Mutating a nanobody against a copepod proactivator polypeptide

The target is a putative proactivator polypeptide from Calanoida, or possibly one domain of it. The binding site is mostly helical, with acidic side chains lying beside leucines, isoleucines and a tryptophan. All structures and effects here are computed, and none has been confirmed by experiment.

The target sequence: MLRLFLLSCLFAAAVANNSDARNELTCEICVDIVTDIDNWITSDSTEDEIVHNVEQLCVTLGSLISGFEAICKAFIEAQLPNIIEGIVENNLNPLEVCTNIGVCP

The starting nanobody: QVQLQESGGGLVQAGGSLRLSCAVSGIEGPAEQAYWYRQAPGKQRELVAIIFRKGSPYYADSAKGRFTISRDNTKNTVYLQMDNLKPEDTAVYYCNARYGFGQYWGQGTQVTVSS

In silico complex, binder last:
């Protein structure tokens, strides 16, 4: 609980430097990213391909949101296994995944 | 084969508006992300806006409050509404779409804002 809360605060703080609705924007970005991860999981895709796509997305969003690239990459490195497990093993939708990892309320 | 066709560019006076369109053909379904980039003469191409499949938009600081990216998934078309245009918005505007592990570019449409 404390570690998830601290991660959510750090992630939200870094993203919130660019937004008025910090929790909603952080949750919104999480849902957007996890929705894409879900769409990229196929019987033929590898975790490395998914990581590459997400890292490119982190770079792209980082060009729009100051400081986002590093925090996005760190978040994905820390959470991607949990995200994939949530989708594949637990049949969670993207909002449920983002709630489970503490990004959405 | 996936093709992106931009339209809606042109000459407009400062303070005016233009709506760019990017029609996607040769593939079914909406892109995971669609983008608008621009490139002014002598400058590097820069990202202006991105829209996710669910419609969430994100903007460069130069576009916030003046530009609106949107999509119509039934027409497989992405739009950029540009309001309160300034001469520094003069550029070729390109759309780009991500489908899975591939990205596809349009040919660009010229926007010229006279002072």
């Amino acid at each position: 609980m404390l570690r998830l809360f601290l991660l959510s605060c750090l992630f939200a703080a870094a993203v919130a430097n660019n937004s008025d609705a910090r929790n909603e924007l952080t949750c919104e970005i999480c849902v957007d990213i996890v929705t894409d991860i879900d769409n990229w999981i196929t019987s033929d895709s590898t975790e490395d391909e998914i990581v590459h796509n997400v890292e490119q997305l982190c770079v792209t969003l980082g060009s729009l949101i100051s400081g986002f690239e590093a925090i996005c990459k760190a978040f994905i490195e820390a959470q991607l296994p949990n995200i994939i497990e949530g989708i594949v093993e637990n049949n969670l939708n993207p909002l449920e995944v983002c709630t489970n990892i503490g990004v959405c309320p | 084969q996936v093709q992106l066709q931009e339209s809606g560019g042109g000459l407009v006076q400062a303070g005016g508006s233009l709506r760019l369109s990017c029609a996607v053909s040769g593939i079914e379904g909406p892109a995971e992300q669609a983008y608008w980039y621009r490139q002014a003469p002598g400058k590097q191409r820069e990202l202006v806006a991105i829209i996710f499949r669910k419609g969430s938009p994100y903007y460069a600081d130069s576009a916030k409050g003046r530009f609106t990216i949107s999509r119509d998934n039934t027409k497989n078309t992405v739009y950029l509404q540009m309001d309160n245009l300034k001469p520094e918005d003069t550029a070729v505007y390109y759309c780009n779409a991500r489908y899975g592990f591939g990205q596809y570019w349009g040919q660009g449409t010229q926007v010229t804002v006279s002072s």

Numbering runs sequentially along each chain, without an antibody scheme. Mutations are always in the nanobody, and each variant is built on and compared with the best design so far.

We begin in CDR2 with F52M/Y58F. F52 rests against target D32, D36, L57 and L61, while Y58 touches target L25, I29 and L61 and hydrogen bonds to D32. Under this pair, predicted affinity goes down. M52 keeps only target D32 and L57, and F58 lacks the bonding hydroxyl. Nanobody S56 also loses its bond to target D32, so weaker packing and fewer bonds may both contribute.

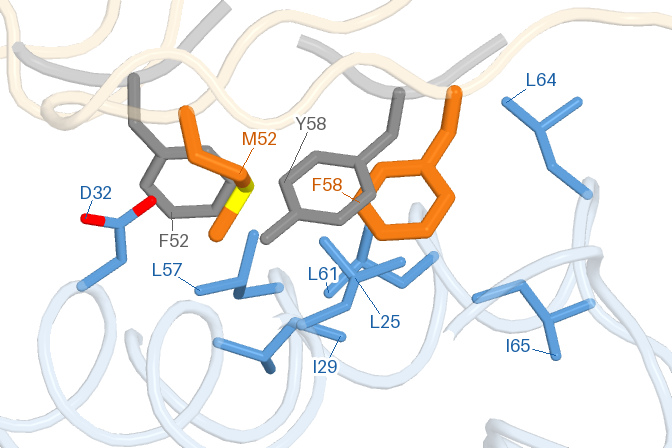
F52M/Y58F near target I29, D32, L57 and L61, with old side chains gray, new ones orange and target residues blue. The close-ups each come from a single predicted structure, whose polar contacts are dashed; a bond that most other predictions lack is treated as absent in the text.

Q33R changes a CDR1 glutamine that hydrogen bonds to target D36 and touches L57. The predicted outcome is a loss of affinity. R33 forms a salt bridge with target D36, but nanobody E32 now sits unfavorably near that same negative charge. Arginine may be too long to fit without disturbing its neighbors.

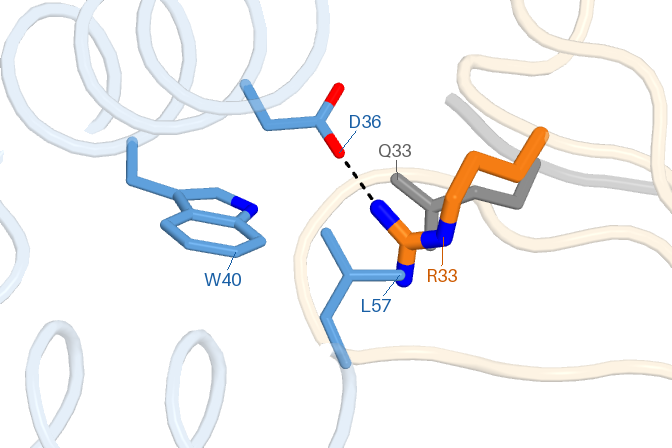
Q33R with target D36, W40 and L57.

Q33I/F52R alters two residues that both contact target D36 and L57. As a result, much of the affinity is expected to be lost. No reliable binding arrangement emerges. Isoleucine cannot make the side-chain hydrogen bond and arginine brings charge toward leucines, so either could be responsible.

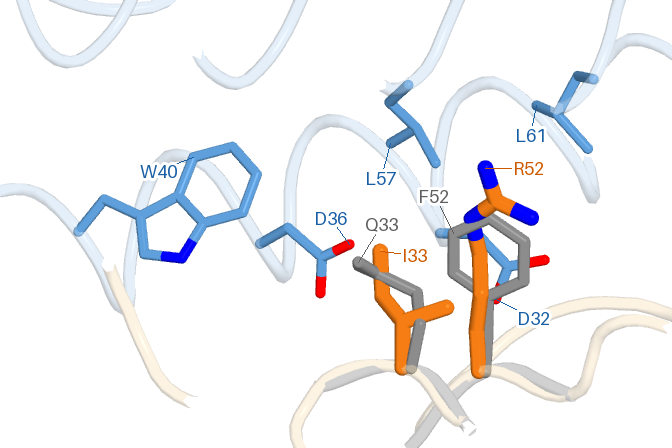
Q33I/F52R laid onto the earlier design's pose, with target D32, D36, L57 and L61.

Y58F/G100L removes the hydroxyl that bonds to target D32 and replaces a CDR3 glycine whose backbone bonds to target N53. Modelled affinity drops sharply. Both bonds disappear, L100 meets target W40, and F58 touches target N18, I29 and L64. The nanobody seems to shift, though we cannot tell which mutation moves it.

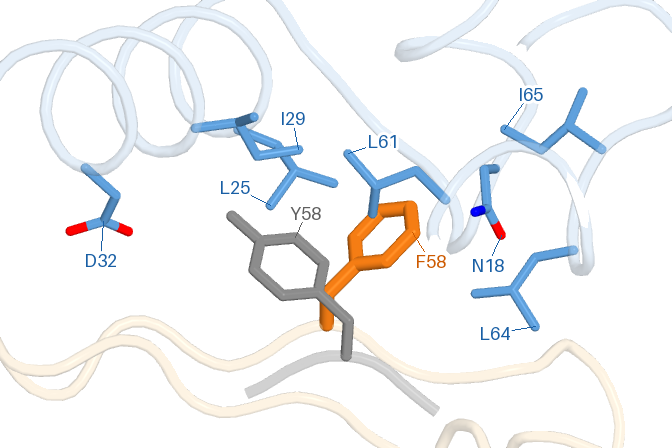
Y58F with target N18, I29, D32 and L64.

In K54M/F101N, the lysine only grazes target V31, D32 and T35, while the CDR3 phenylalanine lies against target W40, S45, E49 and N53. The prediction is weaker binding. M54 brushes target T35 and N101 hardly reaches target N53. Losing the ring's broad contact is a plausible cause, although the pair does not isolate it.

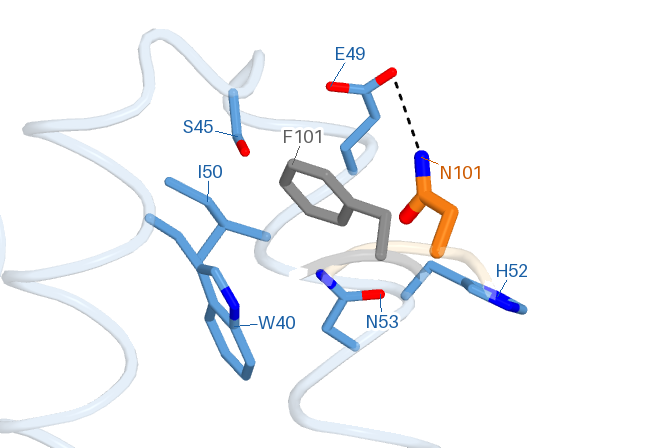
F101N with target W40, S45, E49 and N53.

R53L replaces a CDR2 arginine in faint contact with target N39. As a result, predicted affinity is gained, and this becomes the best design so far. Leucine touches target N39 just as lightly, and nanobody E32 loses its contact with target D36. These contacts offer no clear explanation for the gain.

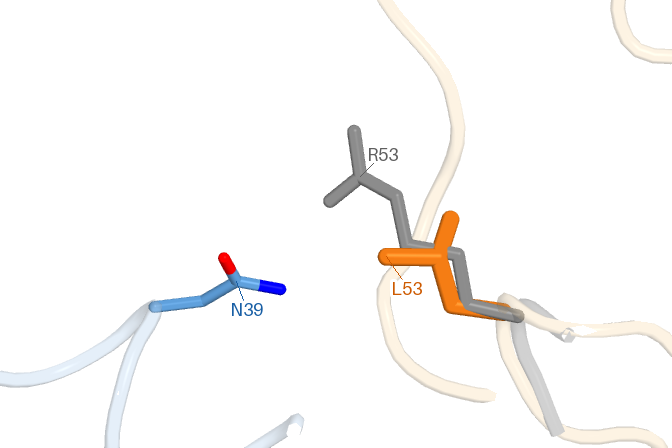
R53L beside target N39.

With L53 carried forward, F52I/F101H changes two rings, one over target D32, D36, L57 and L61, the other along target W40, S45, E49, I50 and N53. Computed affinity falls steeply. The complex has no dependable placement, perhaps because both hydrophobic contacts are weakened at once.

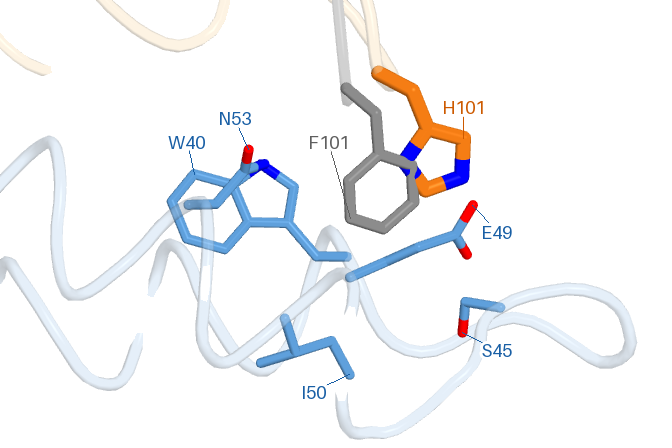
F52I/F101H laid onto the earlier design's pose, showing F101H with target W40, E49, I50 and N53.

F52G removes the side chain spanning those target aspartates and leucines. The predicted outcome is a large loss of affinity, with no convincing complex. This single mutation suggests that the ring is an anchor, though glycine may also loosen the loop.

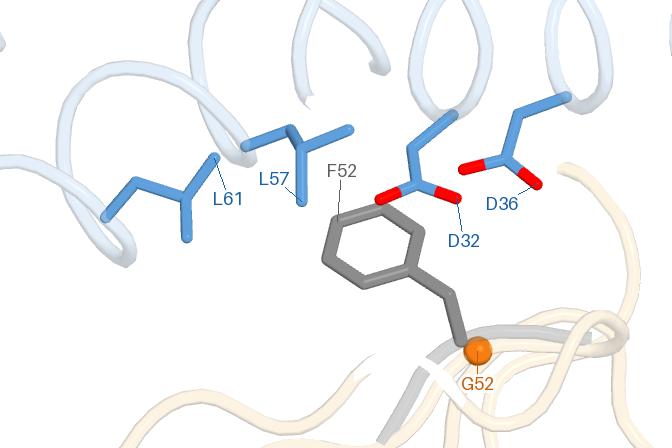
F52G laid onto the earlier design's pose, with target D32, D36, L57 and L61.

F52Y/K54T adds a hydroxyl to the same ring and shortens a lysine now resting on target T35. Much of the predicted affinity is lost, and the nanobody's position becomes uncertain. There may be no room for the hydroxyl near the target leucines, but T54 could also be responsible.

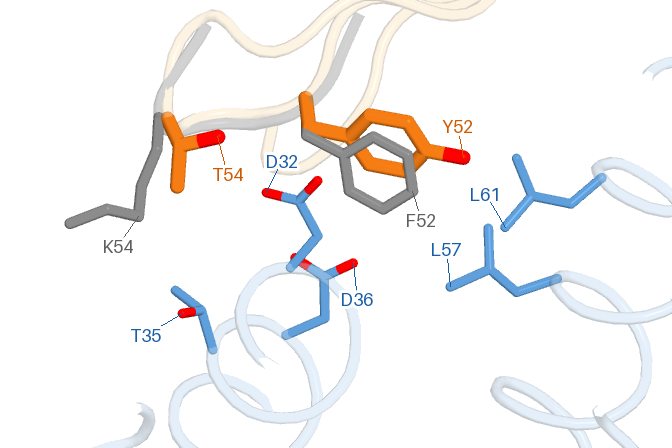
F52Y/K54T laid onto the earlier design's pose, with target D32, T35, L57 and L61.

Y59R changes a CDR2 tyrosine that just brushes target L64. Under this mutation, predicted affinity goes far down. Arginine makes the same faint contact, yet nanobody F52, R98 and F101 lose contact with target D36, W40 and I50, respectively. The tyrosine may support the nanobody's shape, which would explain such distant effects.

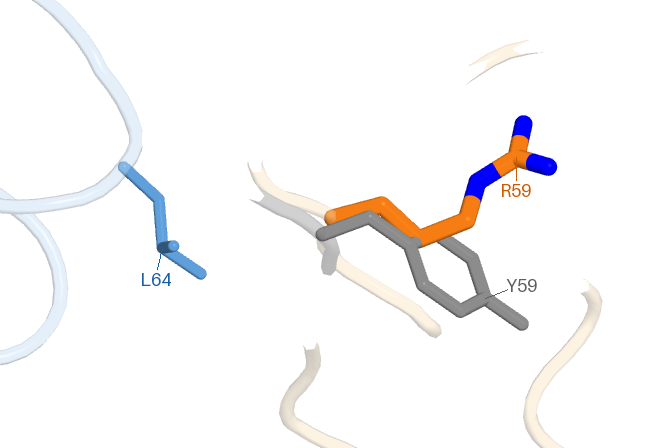
Y59R beside target L64.

E32Q neutralizes a CDR1 glutamate now lying against target W40. The expected outcome is lower affinity. Q32 hydrogen bonds to that tryptophan, but the bonds from nanobody R98 to target Q56 and from G100 to target N53 vanish. One local gain apparently fails to offset losses elsewhere.

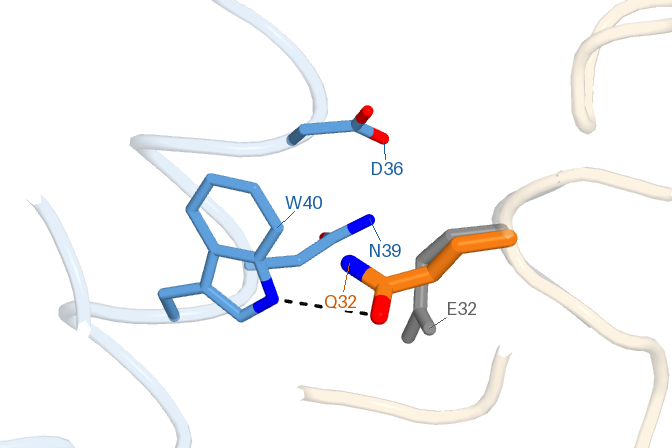
E32Q with target D36, N39 and W40.

R98L/G100S changes two CDR3 residues that hydrogen bond to target N53, with the arginine also bonding to target Q56 and touching W40. As a result, modelled affinity is greatly reduced, and no trustworthy arrangement is found. Leucine cannot replace arginine's bonds, and serine may restrict a backbone that needs glycine's freedom.

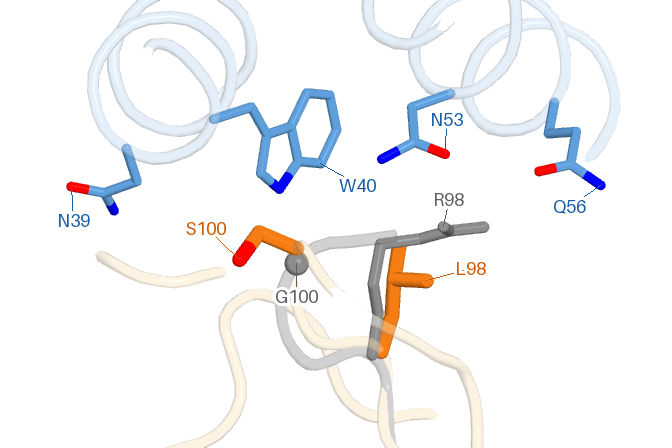
R98L/G100S laid onto the earlier design's pose, with target W40, N53 and Q56.

Q33N/K54S shortens the glutamine at target D36 and L57 and the lysine at target T35. Predicted affinity goes up, making this the best design so far. N33 keeps the bond to target D36 while leaving L57, and S54 adds a bond to target D32. Nanobody E32 and L53 also engage target N39. Shorter polar side chains may let the loops settle more snugly, although the credit belongs to the pair.

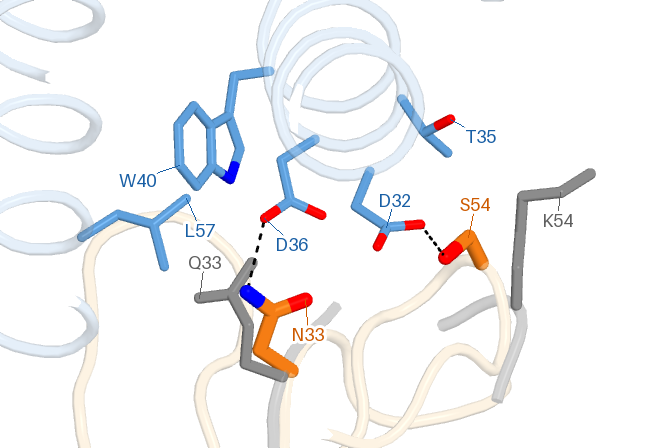
Q33N/K54S with target D32, T35, D36 and L57.

Building on L53, N33 and S54, N33Y/F101K replaces the asparagine bonded to target D36 and the ring against target S45, E49 and N53. The prediction is a severe loss of affinity, without a well-defined complex. Tyrosine may crowd its site, and lysine may be a poor substitute for a flat ring despite the nearby target glutamate.

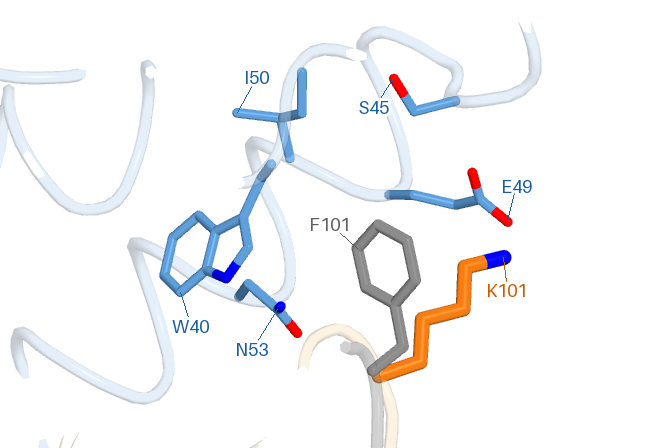
N33Y/F101K laid onto the earlier design's pose, showing F101K with target W40, S45, E49 and N53.

N33W puts tryptophan in place of that same partner of target D36. As a result, a great deal of predicted affinity is lost, and the binding arrangement is unresolved. With nothing else changed, excess bulk at position 33 is the likely reason.

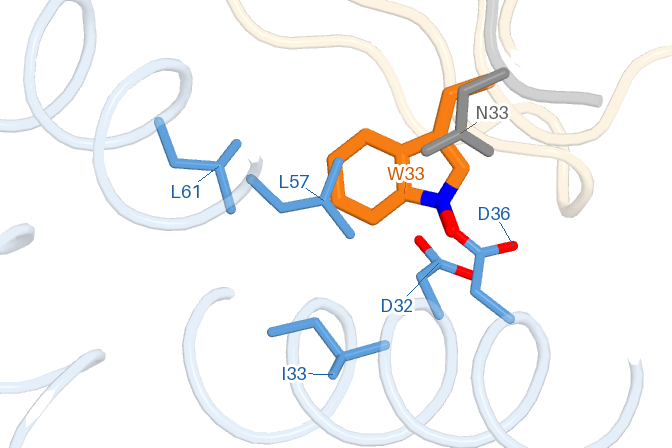
N33W with target D32, I33, D36 and L57.

F52Y/S56H alters the ring over target L57 and L61 and a serine bonded to target D32. Computed affinity plunges, again without a credible placement. Both variants containing Y52 fare badly, which casts suspicion on the hydroxyl, but histidine could also crowd the bonds around target D32.

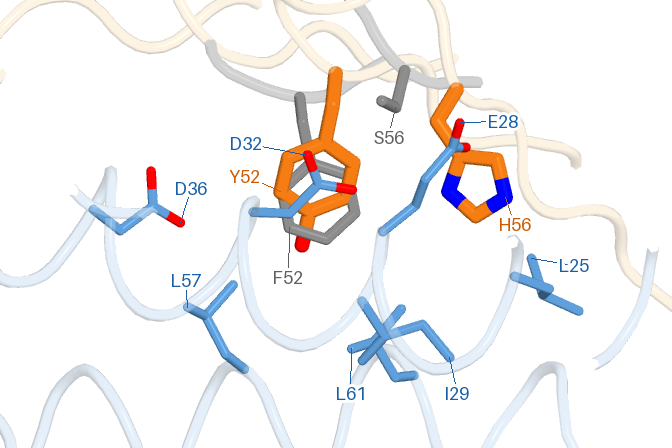
F52Y/S56H laid onto the earlier design's pose, with target E28, D32, L57 and L61.

N33D/F101L changes the amide bonded to target D36 and the ring along target S45, E49 and N53. The predicted outcome is about the same affinity, so the best design so far stays. D33 faces the like charge of target D36, and L101 touches only target E49. The contacts do not explain this tolerance, though keeping position 33 small and 101 hydrophobic may help.

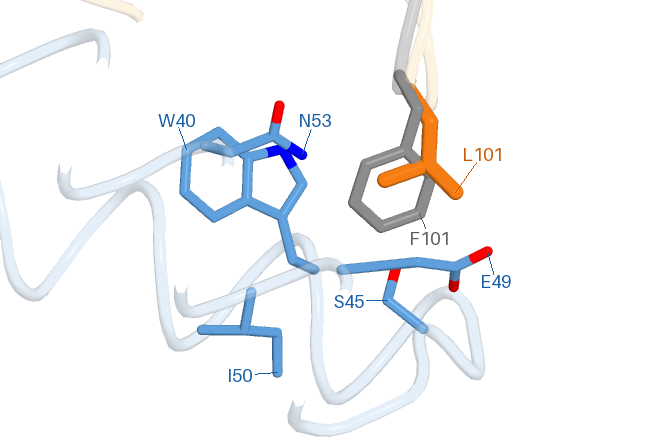
F101L with target W40, S45, E49 and N53.

Y58E replaces the tyrosine that touches target I29 and bonds to D32. As a result, some affinity is predicted to be lost. Glutamate gives up both interactions and lands near target E28, where like charges probably repel.

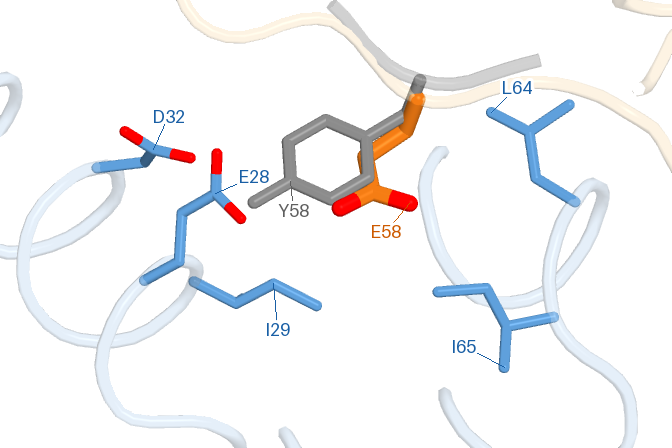
Y58E with target E28, I29 and D32.

N33H swaps the amide bonded to target D36 for a small ring. Under this mutation, predicted affinity goes down sharply. Histidine keeps the bond and adds contact with target L57, but nanobody L53 loses target N39. Even this much bulk may push the neighboring loop out of place.

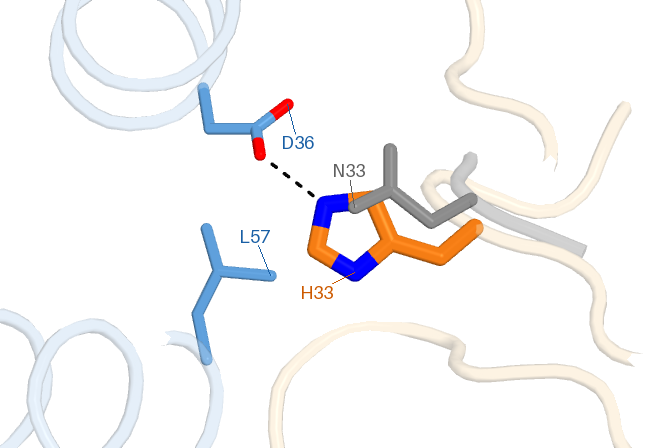
N33H with target D36 and L57.

The best design overall carries Q33N/R53L/K54S. It is predicted to bind far better than the starting nanobody, with a confidently modelled interface.

Its sequence: QVQLQESGGGLVQAGGSLRLSCAVSGIEGPAENAYWYRQAPGKQRELVAIIFLSGSPYYADSAKGRFTISRDNTKNTVYLQMDNLKPEDTAVYYCNARYGFGQYWGQGTQVTVSS

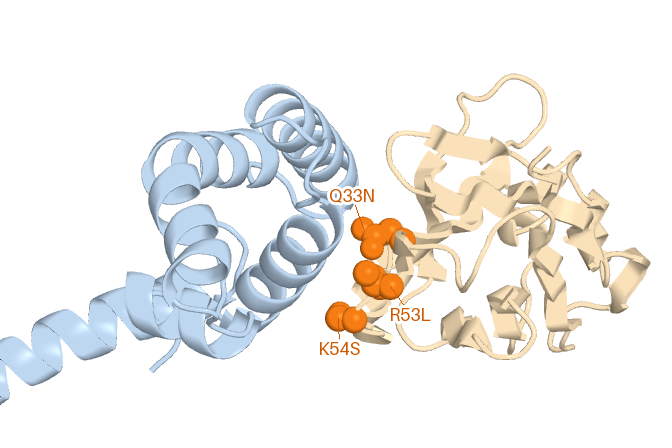
The final complex, with the target pale blue, the nanobody pale orange and side chains that differ from the start as orange spheres.

For this target, the predictions favor phenylalanine at nanobody position 52, covering target L57 and L61 beside D32 and D36. Around it they favor neutral hydrogen bond donors, with S54, S56 and Y58 meeting target D32 and a compact N33 meeting target D36. Nanobody E32 and L53 suit the edge at target N39, with E32 also bonding to W40. Position 101 appears to want a hydrophobic side chain near target E49. Framework L47 and CDR1 Y35 contact target T60, but neither is tested.

The predictions argue against replacing nanobody F52 or Y59, putting rings or arginine at 33, or bringing a negative charge to 58. R98 and G100 are safer left alone, although they are changed only in combinations. Despite the target's acidity, the predicted gains come from variants that drop a positive charge, so close fit looks like a better guide than charge alone.